User: A single arginine stands out among the acidic and neutral residues of this site on a glycoside hydrolase family 13 domain protein from Verrucomicrobiota. How does this antibody Fv meet it?

Target: MAKQTEIPKKQAFRFTDPSAQSVQLVGDFTEWQKQAIPMHKGTGGVWTASVDLKPGMHHYLFIVDGEWCDDPECTLRVPNAYGGQNMVRKVV

Starting Fv: VH: QVQLQQSAAELARPGASVKMSCKASGYTFRSSLAHWIKQRPGQGLEWIGYIDLISGLTEYNQKFRDKTTLTADKSSSTAYMQLSSLTSEDSAVYYCARPYSRPSPFAYWGQGTLVTVSA VL: QAVVTQESALTTSPGETVTLTCRSSTGAVTEGNFANWVQEKPDHLFTGLIGGMNKRAPGVPARFSGSLIGDKAALTITGAQTEDEAIYFCALGYNSQLVFGGGTKLTVL

Here is the predicted structure of the unmutated complex.
Amino acid sequence: MAKQTEIPKKQAFRFTDPSAQSVQLVGDFTEWQKQAIPMHKGTGGVWTASVDLKPGMHHYLFIVDGEWCDDPECTLRVPNAYGGQNMVRKVV
Amino acid sequence: QVQLQQSAAELARPGASVKMSCKASGYTFRSSLAHWIKQRPGQGLEWIGYIDLISGLTEYNQKFRDKTTLTADKSSSTAYMQLSSLTSEDSAVYYCARPYSRPSPFAYWGQGTLVTVSA
Amino acid sequence: QAVVTQESALTTSPGETVTLTCRSSTGAVTEGNFANWVQEKPDHLFTGLIGGMNKRAPGVPARFSGSLIGDKAALTITGAQTEDEAIYFCALGYNSQLVFGGGTKLTVL
């Protein structure tokens, strides 16, 4: 009934770390690390990526130099089964 | 260089409450969790719970849910723990610990806050 | 509630390889329990060694490694040094709960 409302929308992600050598975006939409999305380092050490995501709630994290990390700018979070919380991007 | 500075030792009477703090510096945010751990003299470690300094969400070990209240001030990177209705069983050293990364919850430790409860 | 069990004490000598274990009362330890290893030295000096079963924390010497051995989590010290004399705690995750073992006192003679 609501299938026409699931058109993907471009979502920008960013992570600031001037010292990092690699940052990847991972989430339920990438099958976590299986299809991790490499981010691109810009001015001031701001890493970015853009992803088309359909409306809904998407769980994600970053992998920074091989280590799984929170998004410090994300306030919407949910507990996970690994002693921490997943970041949530709400796409409307 | 990561440093977790905990507040000074507390001497309290039964039935009172104490509130202690844990301030992080030199910490690049890989995770915003702060964990609290109890060690009584001659005993092992007990995980009390955590708070996420960004979201304010908490998880408690059920044993401590009625004993402890975790709060935080993210602007100062400080976590707080209040112990209520103190008894002699609460005499212990209390540690804060913070993760290096998501799977490593106990990478960095504070120096501990000694709580002594005596009548 | 889960109980996490460690050897109470072990003795080794400088240069030897020693393995500390961490057992769960609920069954075999898996990677989903994301074992953590923590070192306590005198005067309550705590340092995280291993997280996520096998990941060394920054600055931890390469002689420390974490793994699964059979149905237990394990901390192996390859080429123990006298400074490794300490108490070692493991912690296992069970969904959103974390449980410490009783600790192993390692003596290096």

Expert: All structures and outcomes here are computed predictions, and real binding may differ. Numbering is sequential along each chain; H: and L: mark the antibody's heavy and light chains, and unprefixed residues are the target's.

That arginine, Arg77, forms a salt bridge with H:Asp52. CDR-H3 lies against Glu67 and Trp68, while CDR-L1 meets the loop around Tyr82.

User: What does H:R102N do?

Expert: H:Arg102, in CDR-H3, rests on Leu61 and Trp68, pairing backbones with the latter. The mutant comes out ahead in the prediction and becomes the parent sequence. Asparagine keeps the backbone pairing and adds hydrogen bonds to Asp70, Asn80 and the Gln85 backbone. Its short amide, both donor and acceptor, probably suits these polar neighbours.

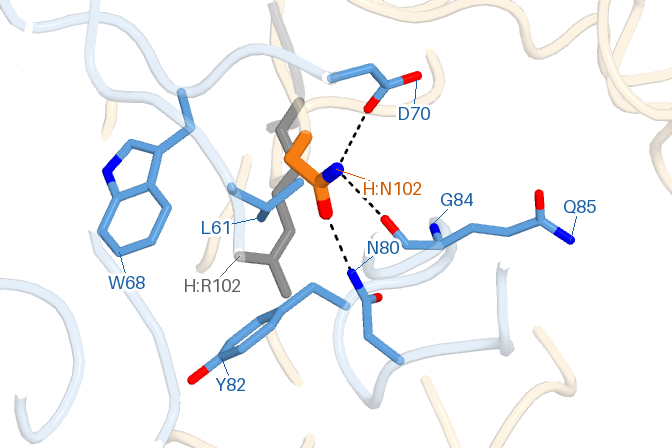
H:R102N (old side chain gray, new orange) with target residues Trp68, Asp70, Asn80 and Gln85 in blue. In every panel, a dashed line is a polar contact in that particular model; the discussion ignores those that don't recur across predictions.

User: And H:S31G?

Expert: H:Ser31, in CDR-H1, grazes Asp70. This mutant is inferior by the score. Glycine grazes Asp70 too, and neighbouring contacts shift without clearly explaining the loss; added loop flexibility is one possibility.

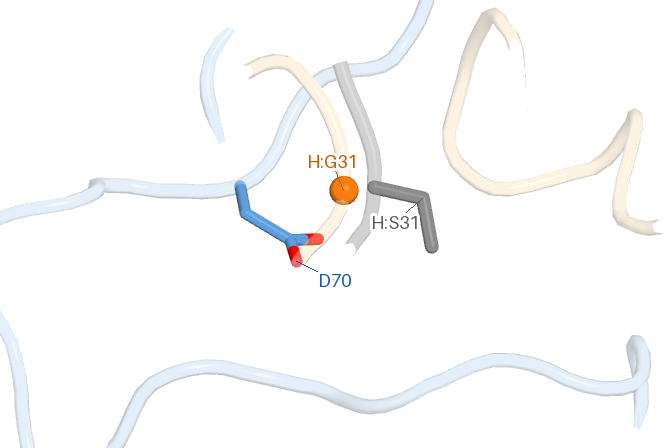
H:S31G beside Asp70.

User: What about H:N102G, L:F34L and L:L98I together?

Expert: H:Asn102 holds its hydrogen-bond network, L:Phe34 in CDR-L1 covers Ala81, Tyr82 and Gly83, and L:Leu98 in CDR-L3 has no lasting contact. The combination is predicted to be harmful. Glycine loses the network and leucine keeps only Tyr82, although isoleucine reaches Gly83. The missing hydrogen bonds are a plausible cause, but are not isolated.

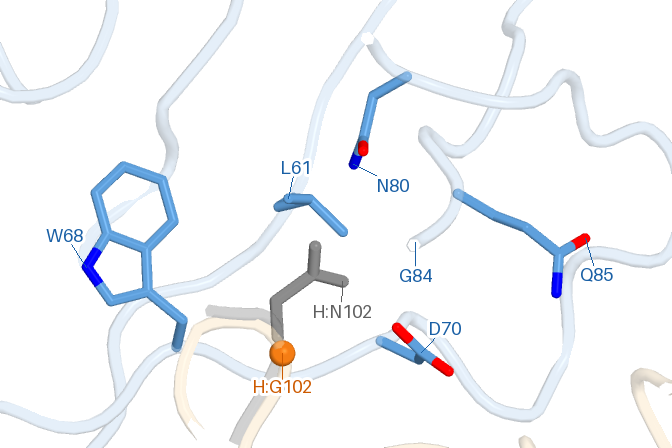
H:N102G with Trp68, Asp70, Asn80 and Gln85.

User: How does L:F34D fare?

Expert: Replacing the ring that covers Ala81 through Gly83 leaves this mutant far behind in the prediction. No reliable complex emerges. A negative charge may be costly to bury against this uncharged loop.

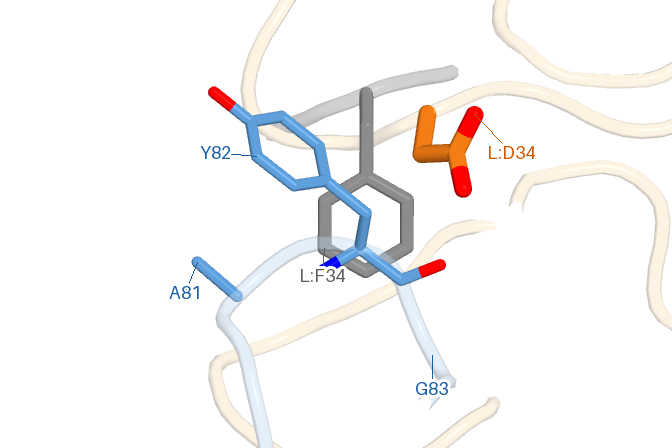
L:F34D with Ala81, Tyr82 and Gly83.

User: Suppose H:Y100N accompanies L:F34L?

Expert: H:Tyr100 in CDR-H3 leans on Glu67, and L:Phe34 on the Tyr82 loop. By the score, the pair is inferior. Asparagine hardly reaches Glu67, leucine retains only Tyr82, and H:Asn102 leaves Leu61. Reduced packing from either mutation could be responsible.

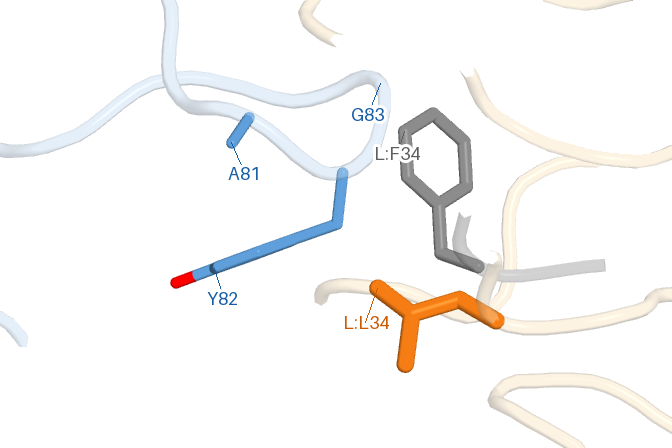
L:F34L with Ala81, Tyr82 and Gly83.

User: What of H:S32A, H:S101Y and L:L98K?

Expert: H:Ser32 hydrogen-bonds to Arg77 and, through its backbone, Asp70. H:Ser101 skims Glu67 and Trp68, and L:Leu98 has no stable partner. The set is predicted to be harmless, with no gain, and is not kept. Alanine drops the Arg77 bond, tyrosine settles against Glu67, and lysine brushes Gly83, so gains and losses may cancel.

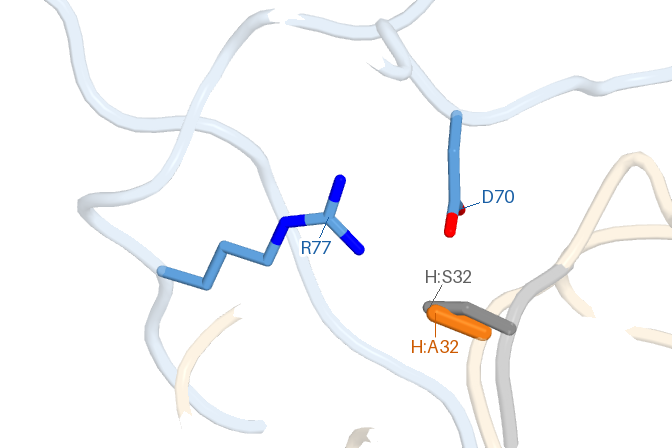
H:S32A with Asp70 and Arg77.

User: And H:L33F with H:H35G?

Expert: In CDR-H1, H:Leu33 sits against Gly84 and Gln85, while H:His35 just reaches Gly83. The mutant is far inferior by the score and has no dependable binding arrangement. Phenylalanine might crowd the target's glycine turn, or removing histidine might undermine the antibody loop.

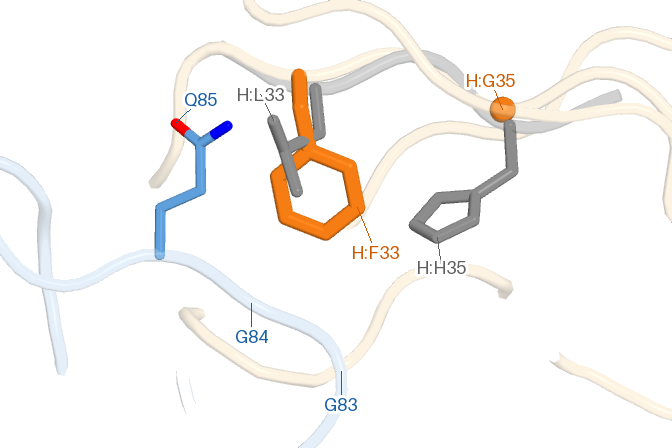
H:L33F and H:H35G with Gly83, Gly84 and Gln85.

User: What happens with L:S96T?

Expert: L:Ser96, in CDR-L3, lightly touches Pro79. The prediction comes out level, so the parent sequence stays. Threonine makes fuller contact with Pro79, which apparently adds little.

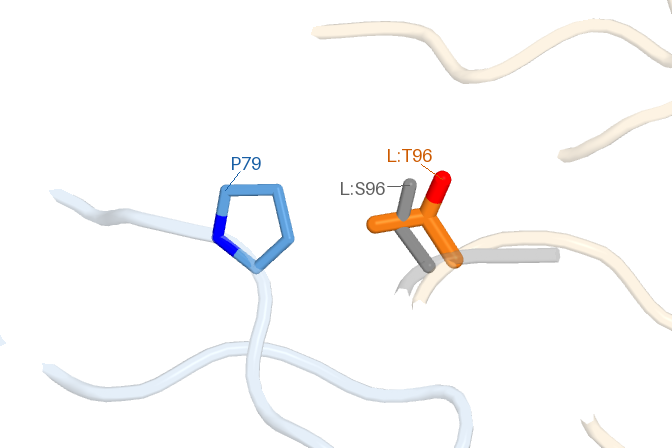
L:S96T beside Pro79.

User: How about H:L57N plus H:P105V?

Expert: H:Leu57 in CDR-H2 only skims Arg77 and Gln85, as H:Pro105 in CDR-H3 does Gly83. This mutant comes out far ahead in the prediction, and both mutations enter the parent sequence. Asparagine hydrogen-bonds to the Arg77 backbone and to Gln85, and valine presses on Gly83, though H:Asn102 loses some contacts. The new polar bonds may matter most, but this pair alone cannot show that.

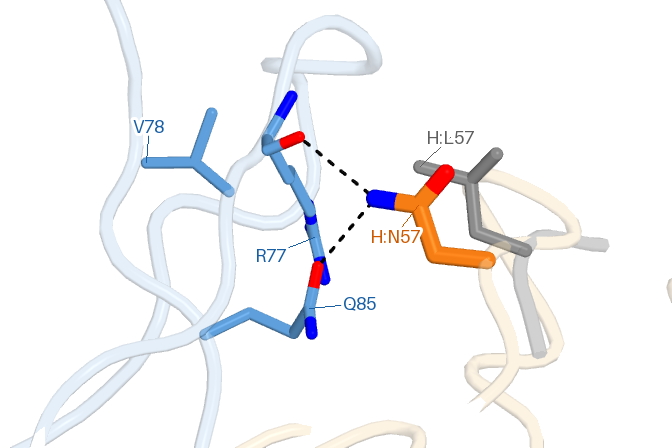
H:L57N with Arg77, Val78 and Gln85.

User: What does the reversion H:V105P show?

Expert: H:Val105 lies against Gly83. Restoring proline is predicted to be harmless, and the parent sequence keeps valine. The Gly83 contact disappears at no evident cost, which points to H:L57N as the source of the preceding gain.

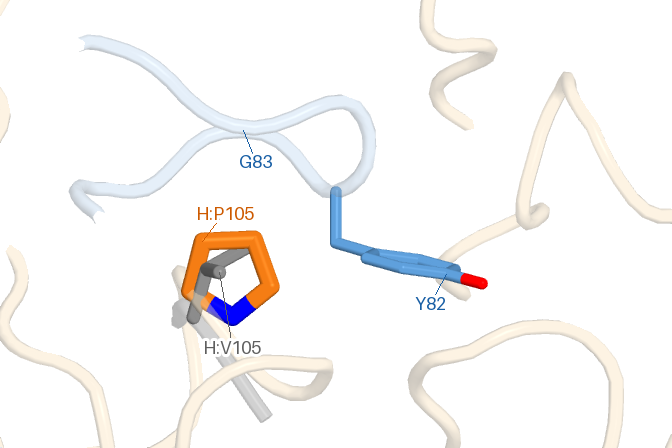
H:V105P with Tyr82 and Gly83.

User: And H:F29Y, H:L33E and H:N102D?

Expert: H:Phe29 in CDR-H1 rests on Pro72, H:Leu33 now grazes Gly83 through Gln85, and H:Asn102 bonds to Asp70. The trio falls behind in the prediction. Tyrosine keeps Pro72 and glutamate bonds to Gln85. Aspartate bonds to Asn80 but sits close to Asp70, so repulsion is a likely contributor.

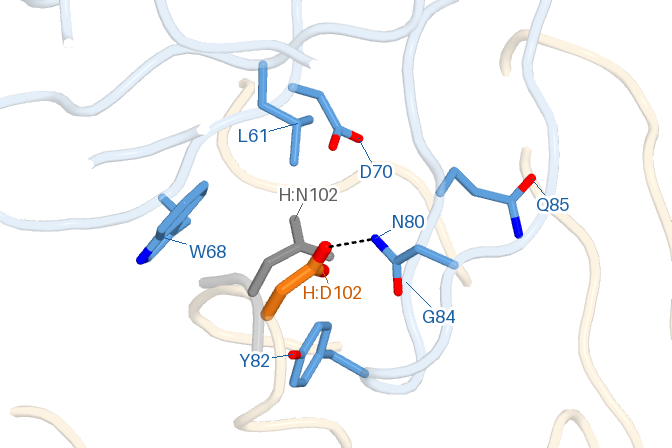
H:N102D with Trp68, Asp70 and Asn80.

User: What if H:V105P comes with L:N54S and L:L98Q?

Expert: H:Val105 contacts Gly83; neither L:Asn54, in CDR-L2, nor L:Leu98 consistently meets the target. The mutant is superior by the score, and all three mutations carry forward. Of the new residues, only glutamine even brushes the target, at Gly83. Elsewhere, H:Asp52 closes against Arg77 and H:Asn102 regains the Gln85 backbone. Since the reversion alone is neutral, the light-chain mutations probably contribute, perhaps indirectly.

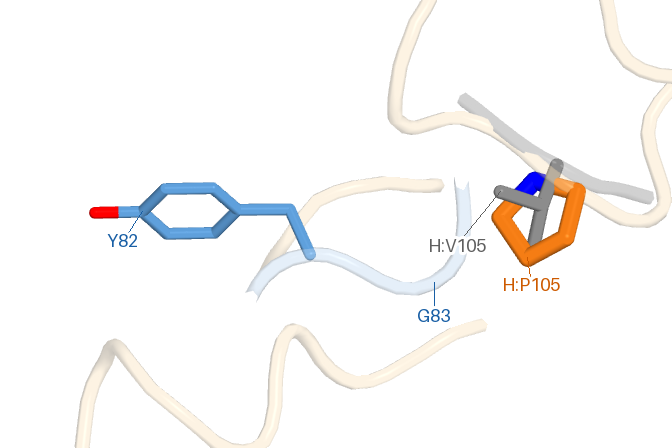
H:V105P shown with Tyr82 and Gly83.

User: How do H:S104V, L:F34S and L:A57I fare?

Expert: L:Phe34 covers Ala81 through Gly83, whereas H:Ser104 in CDR-H3 and L:Ala57 in CDR-L2 lack regular contacts. Together the mutations are predicted to be helpful and join the parent sequence. Serine touches only Tyr82, and the other two stay off the target. Hydrogen bonds rearrange, with new ones from H:Ser31 to Asp70 and from H:His35 to the Gly83 backbone. A small neutral residue may let the target loop settle differently, but no mutation earns sole credit.

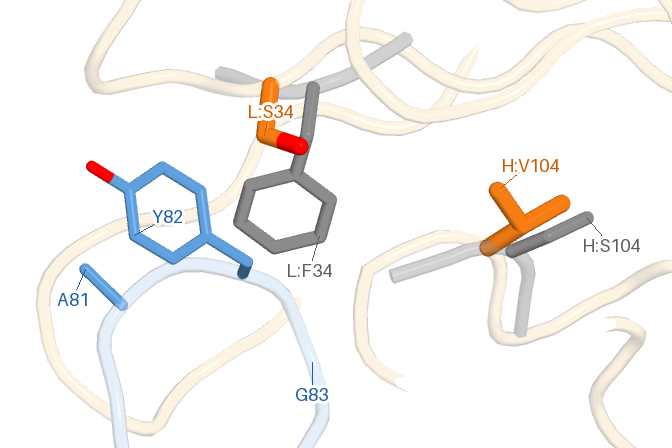
L:F34S and H:S104V with Ala81, Tyr82 and Gly83.

User: And L:G32S?

Expert: L:Gly32, in CDR-L1, skims Ala81 and Tyr82. The mutant is about equal by the score and is not adopted. Serine merely grazes Ala81, apparently offering nothing new.

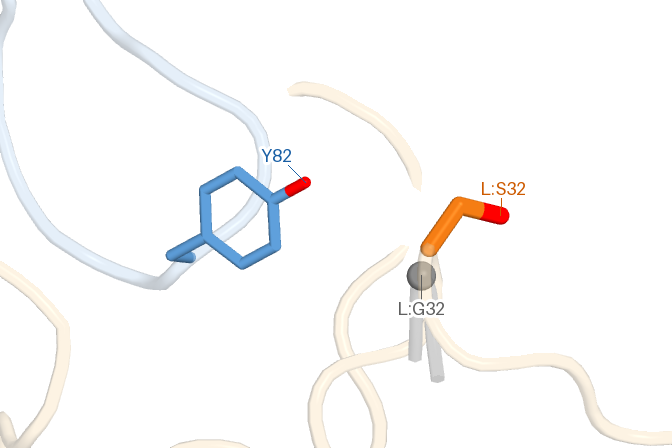
L:G32S near Tyr82.

User: What about H:D52Y with H:N102T?

Expert: H:Asp52, in CDR-H2, holds the Arg77 salt bridge and bonds to Gln85, while H:Asn102 has its full network. The pair is predicted to be very harmful. Tyrosine lies against Asp70 and bonds to the Gln85 backbone, but the salt bridge is gone; threonine only rests on Trp68. Losing two polar anchors probably explains the drop, in unknown shares.

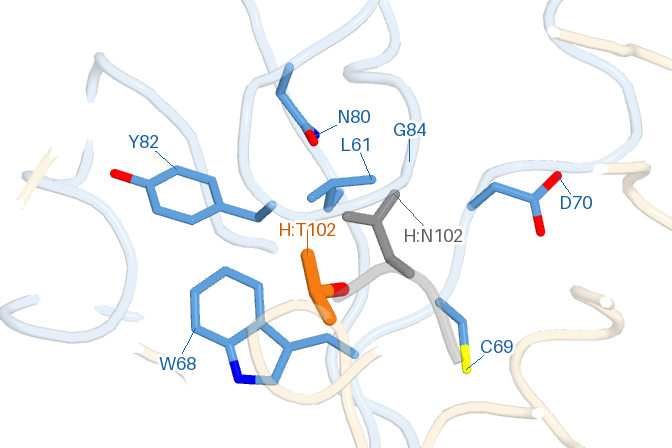
H:N102T with Trp68, Asp70 and Asn80.

User: What do H:N57H, H:N102D and L:K55M do?

Expert: H:Asn57 bonds to Arg77 and Gln85, H:Asn102 to Trp68, Asp70, Asn80 and Gln85, and L:Lys55 in CDR-L2 forms a salt bridge with Glu67. The mutant lands far behind in the prediction, with no trustworthy placement to inspect. Disrupted hydrogen bonds, repulsion from Asp70 and the missing lysine charge could all contribute.

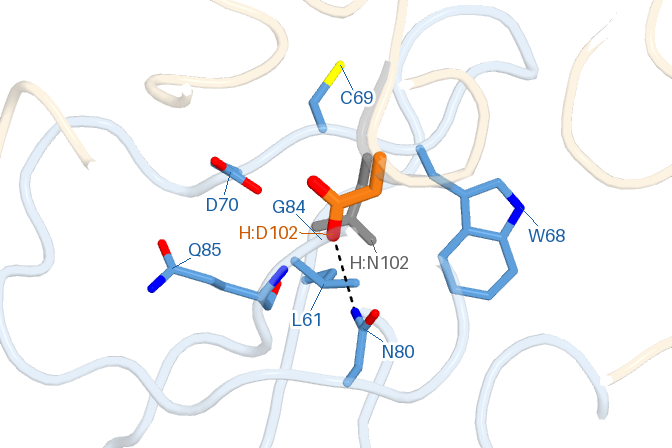
H:N102D with Trp68, Asp70, Asn80 and Gln85.

User: Which design is best overall?

Expert: The parent sequence carrying H:L57N, H:R102N, H:S104V, L:F34S, L:N54S, L:A57I and L:L98Q. It is far superior to the start by the score, with a confidently predicted interface.

Final Fv: VH: QVQLQQSAAELARPGASVKMSCKASGYTFRSSLAHWIKQRPGQGLEWIGYIDLISGNTEYNQKFRDKTTLTADKSSSTAYMQLSSLTSEDSAVYYCARPYSNPVPFAYWGQGTLVTVSA VL: QAVVTQESALTTSPGETVTLTCRSSTGAVTEGNSANWVQEKPDHLFTGLIGGMSKRIPGVPARFSGSLIGDKAALTITGAQTEDEAIYFCALGYNSQQVFGGGTKLTVL

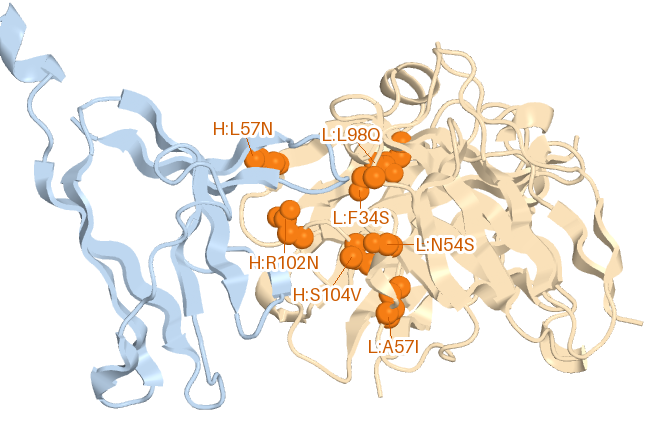
The final complex, target pale blue and binder pale orange, with side chains that differ from the start as orange spheres.

User: So what does this target want from a binder?

Expert: The predictions favor short polar side chains with matched partners. The clearest cases are H:Asn102, among Asp70, Asn80 and the Gln85 backbone, and H:Asn57, linking the Arg77 backbone with Gln85. The favored design also keeps acidic H:Asp52 opposite Arg77, and basic L:Lys55 and aromatic H:Tyr100 beside Glu67, though these are only mutated in combinations. Around the loop from Tyr82 to Gln85, it retains H:Leu33 and H:His35 and accepts a small, neutral L:Ser34.

The predictions argue against aspartate in place of L:Phe34 or H:Asn102, against stripping away the amide hydrogen bonds, and against enlarging H:Leu33 while removing H:His35. Extra packing on Pro79 or Gly83 alone brings no expected gain.